The surface this nanobody covers, on an SDR family oxidoreductase from Enterobacteriaceae, is made up of a glycine-rich loop, the helix that follows it and several neighbouring loops. It offers a mix of exposed backbone, small hydroxyl groups, arginines and nonpolar patches.

Target sequence: MQQQTSPAKVWFITGAARGIGLSLARQLLARGDTVAATSRTLTSLRQVFGDDNARLLALEVDLVNEVSVQKAINSTIAAFGHIDCVVNNAGYGQQGTIEALTDSELRRNFDVNVFAPLHVLRHALPHMRTRRSGHIFNVASIVGFQGGYAGWGSYVASKFALAGLTETLAAELAELNIRATVVYPGPCAPGSCRRRRWSWPSAQSLIIPKLRPRWTSI

Starting nanobody: QVQLQESGGGLVQPGGSLRLSCSASGSTSGIEEMGWYRQALGKQRELVANIISGFFTDYIDSVKGRFTISRDNAKNMVYLQMNSLKPEDTAVYFCNAIAANPDRPDDGDMYWGQGTQVTVSS

All structures and outcomes here are computed predictions, not measurements. Numbering runs sequentially along each chain rather than following an antibody scheme. Each variant is built on and compared with the working design, meaning the best one so far.

Arg104Asp, in CDR3, scores below the starting design. The arginine only grazes the target's Arg40 and Thr41, and the aspartate cannot be placed reliably. An acid near Arg40 looks attractive on paper, and the contacts do not explain the loss.

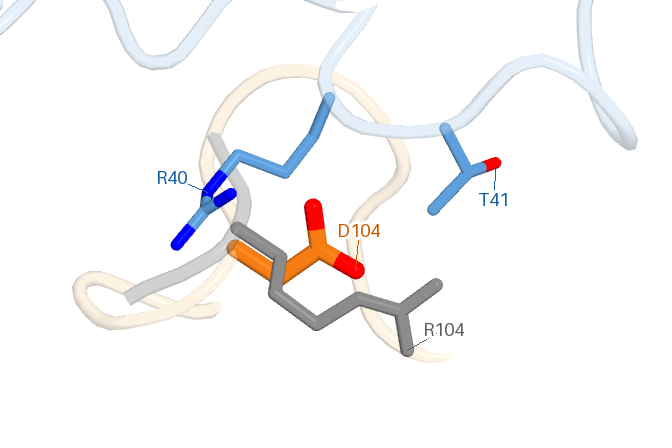
Arg104Asp beside target Arg40 and Thr41, with the old side chain in gray, the new one in orange and target residues in blue. Dashes in these pictures mark polar contacts in a single prediction; a bond that most other predictions lack is treated as absent in the text.

Phe55Trp, in CDR2, comes out far ahead in the prediction. The phenylalanine has no consistent partner, whereas tryptophan lies against the target's Pro185, Gly186 and Pro187. Next door, the binder's Phe56 trades Pro185 for target Ser23. The larger indole probably reaches a surface that suits a flat ring, since prolines and glycine offer nonpolar faces and accessible backbone. Trp55 joins the working design.

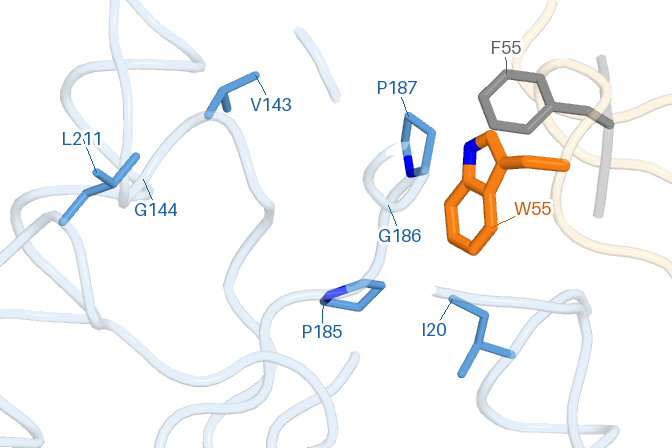
Phe55Trp with target Pro185, Gly186 and Pro187.

With Phe56Leu, also in CDR2, the modelled interaction gets much weaker. The ring rests on target Gly19, Ile20 and Ser23, where the loop turns into the helix, and leucine keeps only Ile20. The binder's Asp58 also loses its packing against Ser23, and its Asp107 loses a hydrogen bond to the target's Thr41 backbone. Being hydrophobic is apparently not enough here.

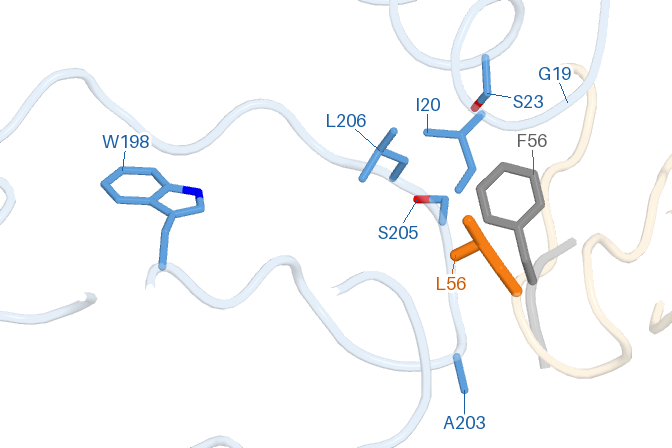
Phe56Leu with target Gly19, Ile20, Ser23 and Trp198.

Asn50Asp, in CDR2, comes out behind the working design. Both side chains merely brush target Gly19. The binder's Glu33 gains packing against target Arg18, while its Phe56 slips off Ser23, so the cost may be indirect.

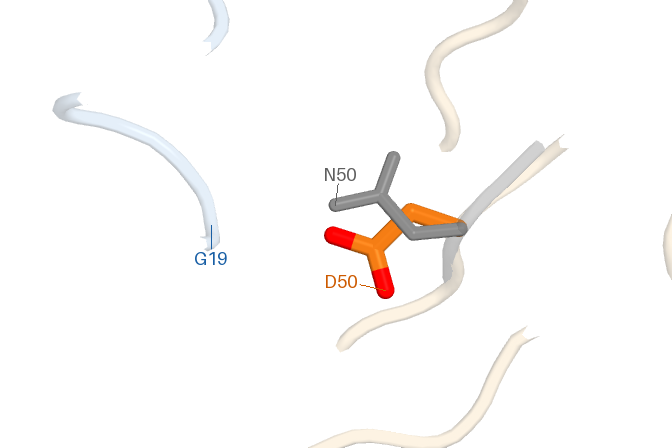
Asn50Asp next to target Gly19.

Asn50Arg is predicted to bind much more weakly. The arginine itself does more than the asparagine, hydrogen bonding to the target's Gly19 backbone and Ser23 and leaning on Leu22. Other binder residues gain contacts with target Arg26 and Arg40. In CDR1, however, Ser29 and Glu32 lose their hydrogen bonds to target Gln95 and Gly93. Accommodating a long cation on this arginine-rich surface may cost more than its contacts return.

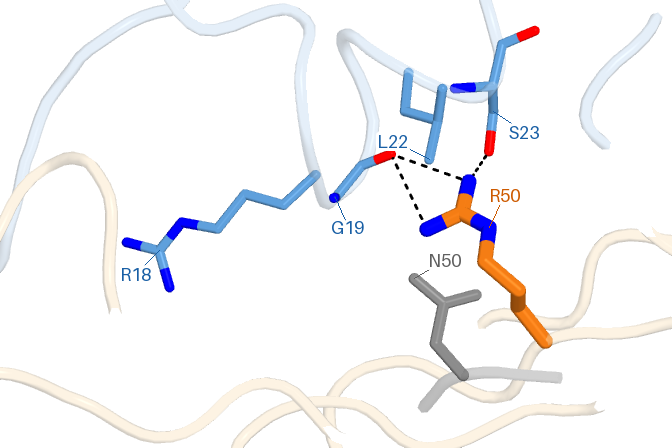
Asn50Arg with target Arg18, Gly19, Leu22 and Ser23.

Glu33Thr, in CDR1, scores far below the working design. Glutamate hydrogen bonds to the backbone of target Gly19, which threonine hardly reaches. The same CDR1 bonds to Gln95 and Gly93 disappear, and the binder's Trp55 loses Pro185. New packing on target Arg26, Gln47 and Val48 does not compensate. Removing a negative charge near the target's Arg18 is a plausible cause.

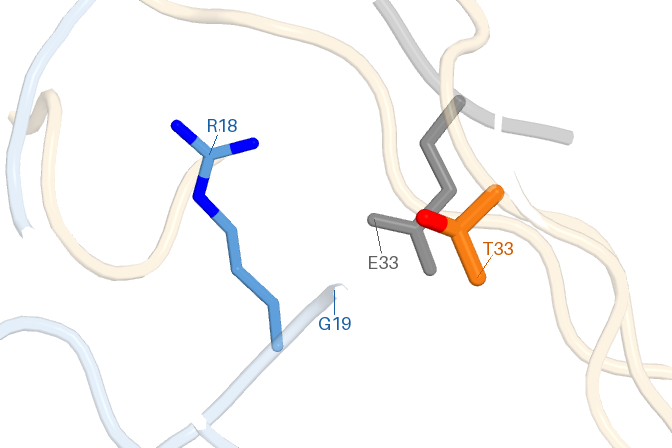
Glu33Thr beside target Arg18 and Gly19.

Pro105Phe, in CDR3, falls far behind in the prediction. Phenylalanine keeps the proline's backbone hydrogen bond to target Arg18 and its packing against Tyr92 and Val112, and adds Arg40 and Leu63. These contacts give no clear reason for the drop.

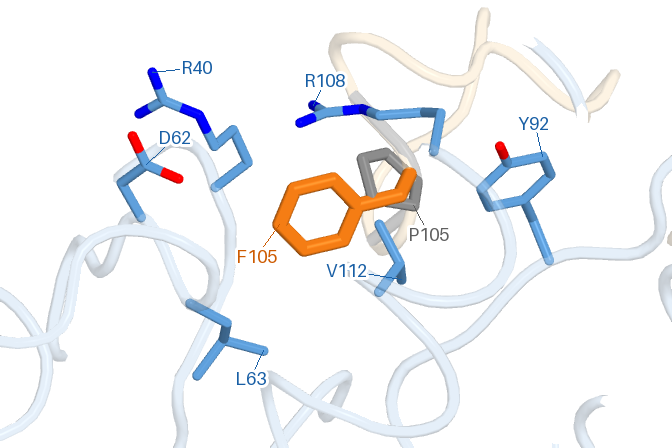
Pro105Phe among target Arg40, Leu63, Tyr92 and Val112.

Phe56Lys makes the modelled interaction much weaker. A ring seated on target Gly19, Ile20 and Ser23 gives way to a lysine with no dependable placement. A flexible, charged chain is probably a poor substitute for a broad nonpolar face.

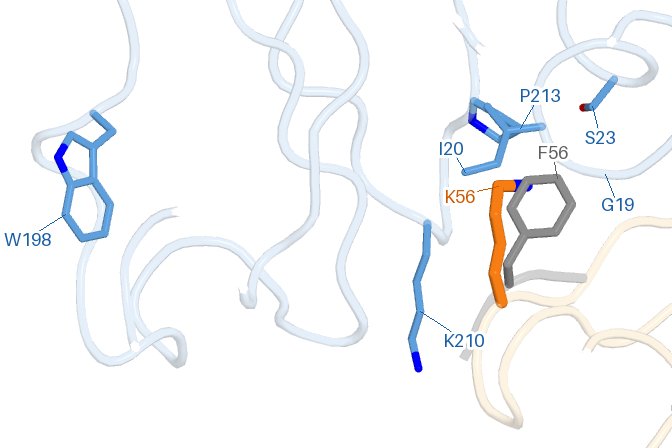
Phe56Lys with target Gly19, Ile20, Ser23 and Trp198.

Glu33Asp is predicted to bind more tightly. The hydrogen bond to the target's Gly19 backbone is replaced by a salt bridge with Arg18, and the pose shifts. The binder's framework residues Tyr37 and Leu47 now meet target Val48 and Arg26, and its Asp107 bonds to the Arg40 backbone. The contacts with Gln95, Gly93 and Pro185 are lost just as with threonine, so their loss alone seems not to decide the result. The comparison points instead to keeping the charge, with the shorter acid fitting better. Asp33 is carried forward.

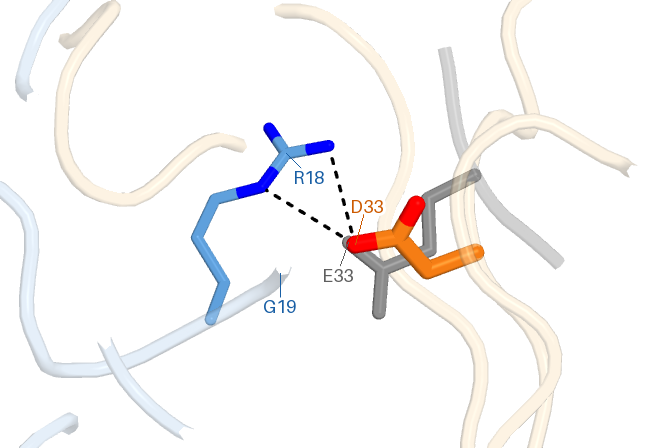
Glu33Asp beside target Arg18 and Gly19.

Ile52Val, in CDR2, scores above the working design. Both residues sit against target Gly19, but with valine the binder's Phe56 picks up contact with Ser23. Trimming one carbon may let that ring settle against the helix. Val52 is kept alongside Asp33 and Trp55.

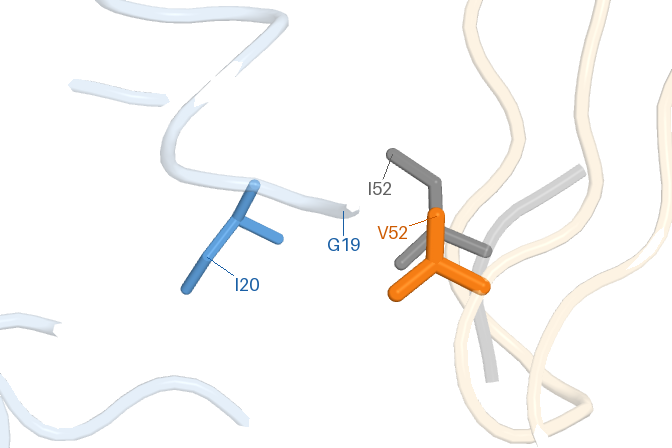
Ile52Val with target Gly19 and Ile20.

Asp107Asn, in CDR3, comes out behind. Aspartate hydrogen bonds to the target's Ser39 and Ser44 and to the backbone of Arg40 and Thr41. Of these bonds, asparagine retains only the one to Ser39, although it still touches Arg40 and adds a backbone bond to Arg18. This cluster of hydroxyls and backbone amides likely prefers a carboxylate, which accepts hydrogen bonds on both oxygens.

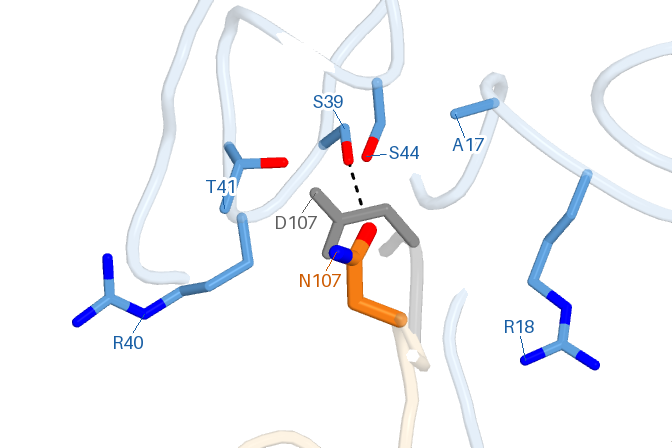
Asp107Asn among target Arg18, Ser39, Arg40, Thr41 and Ser44.

For Phe56Val, predicted binding is much weaker. Phenylalanine now packs against target Ile20, Ser23 and Trp198, while valine only skims the first two. The pose moves, and the binder's Asp33 exchanges its Arg18 salt bridge for a bond to the Gly19 backbone. Together with leucine and lysine, this suggests that the site needs the ring's size and shape.

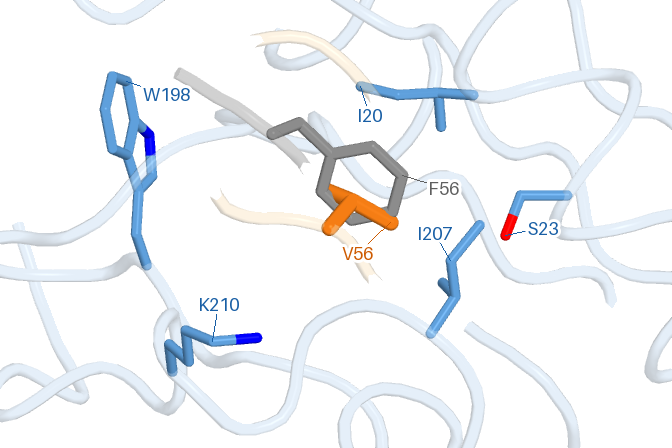
Phe56Val with target Ile20, Ser23 and Trp198.

Pro105Phe, made on the current working design, scores about level with it. Here proline touches only target Val112, and phenylalanine adds Leu63, Ala90 and Tyr92, while the binder's Asp107 loses packing against Arg40. The mutation was costly earlier, so its effect evidently depends on the rest of the design. Pro105 stays.

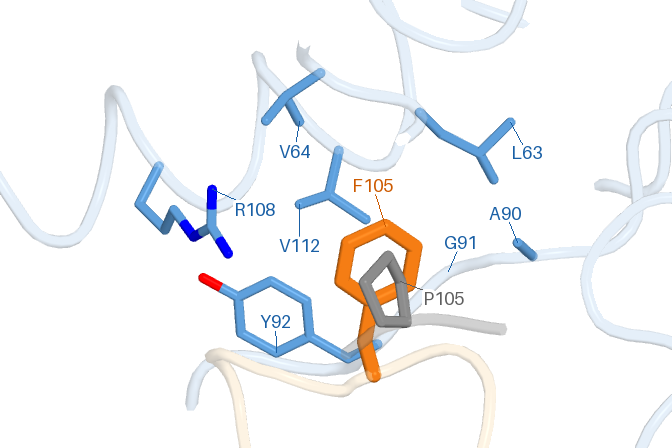
Pro105Phe among target Leu63, Ala90, Tyr92 and Val112.

Asp58Asn, in CDR2, lands far behind in the prediction. Asparagine preserves the hydrogen bond and packing with target Ser23 but not the salt bridge to Arg26. The pose shifts, and the binder loses contacts from Phe56 to Ser23, Tyr59 to Arg26 and Asp107 to Thr41. Because the two side chains are nearly the same size, charge is the likely difference.

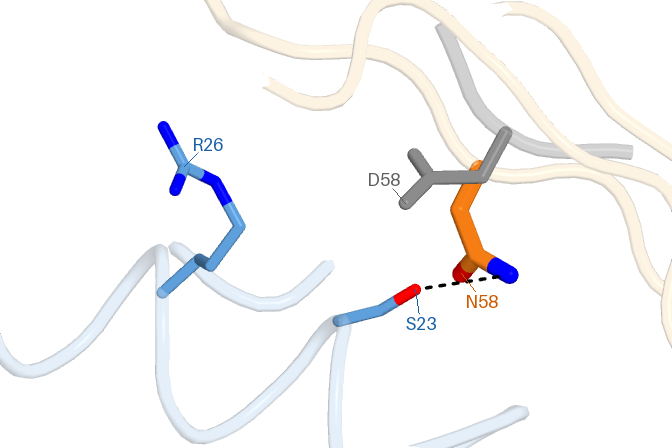
Asp58Asn beside target Ser23 and Arg26.

With the reversion Trp55Phe, the modelled interaction gets weaker. The indole's packing along target Pro185, Gly186 and Pro187 is replaced by a glancing contact with Trp200. The binder's Phe56 and Tyr59 also lose their hold on Ser23 and Arg26, which supports the idea that the larger ring helps seat CDR2.

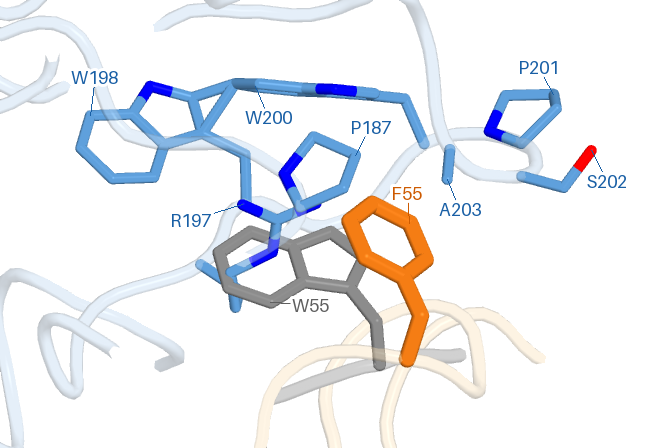
Trp55Phe with target Pro187, Trp198 and Trp200.

Pro102Phe, in CDR3, leaves the prediction essentially unchanged. Either residue rests on target Tyr92. The backbone hydrogen bond to target Arg108 goes, as does a bond from the binder's Trp112 to Gln47, while contacts appear elsewhere with target Gln27, Arg18 and Thr41. Gains and losses may simply cancel, and Pro102 stays.

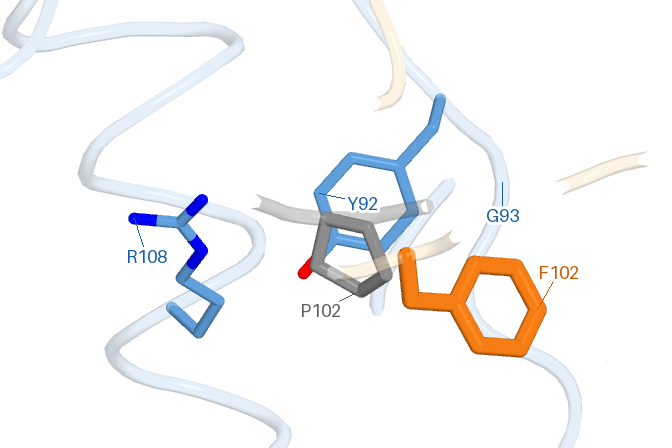
Pro102Phe with target Tyr92, Gly93 and Arg108.

The best design overall is Glu33Asp + Ile52Val + Phe55Trp. It scores far above the starting nanobody, and its interface is predicted with confidence.

Final sequence: QVQLQESGGGLVQPGGSLRLSCSASGSTSGIEDMGWYRQALGKQRELVANIVSGWFTDYIDSVKGRFTISRDNAKNMVYLQMNSLKPEDTAVYFCNAIAANPDRPDDGDMYWGQGTQVTVSS

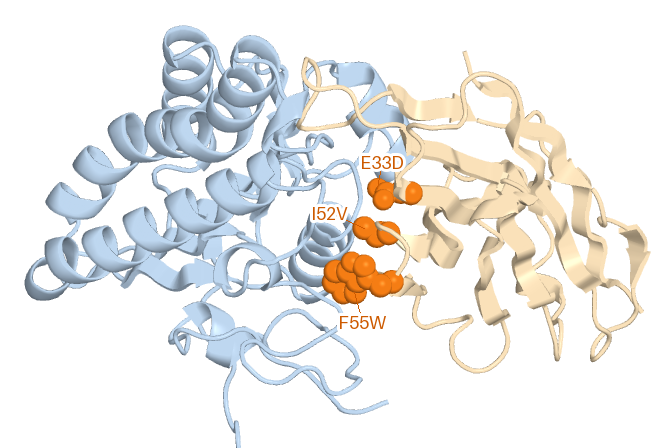
The final complex, with the target in pale blue, the binder in pale orange and the side chains of Glu33Asp + Ile52Val + Phe55Trp as orange spheres.

For this target, the predictions favor well-placed acids on the binder: Glu32 and Asp33 against target Arg18, Asp58 against Arg26, and Asp107 among the hydrogen bond donors from Ser39 to Ser44. They also favor aromatics in CDR2, with Trp55 on the target's Pro185 to Pro187 stretch and Phe56 against Ile20, Ser23 and Trp198, beside a compact Val52 over Gly19.

They disfavor neutralizing binder positions 33, 58 or 107, shrinking the ring at 55, or replacing the one at 56 with an aliphatic or charged chain. Extra negative charge is no general remedy, since aspartate at 50 or 104 comes out behind, and arginine at 50 is far behind. Phenylalanine in place of the prolines at 102 or 105 brings no predicted gain, even where it touches more of the target.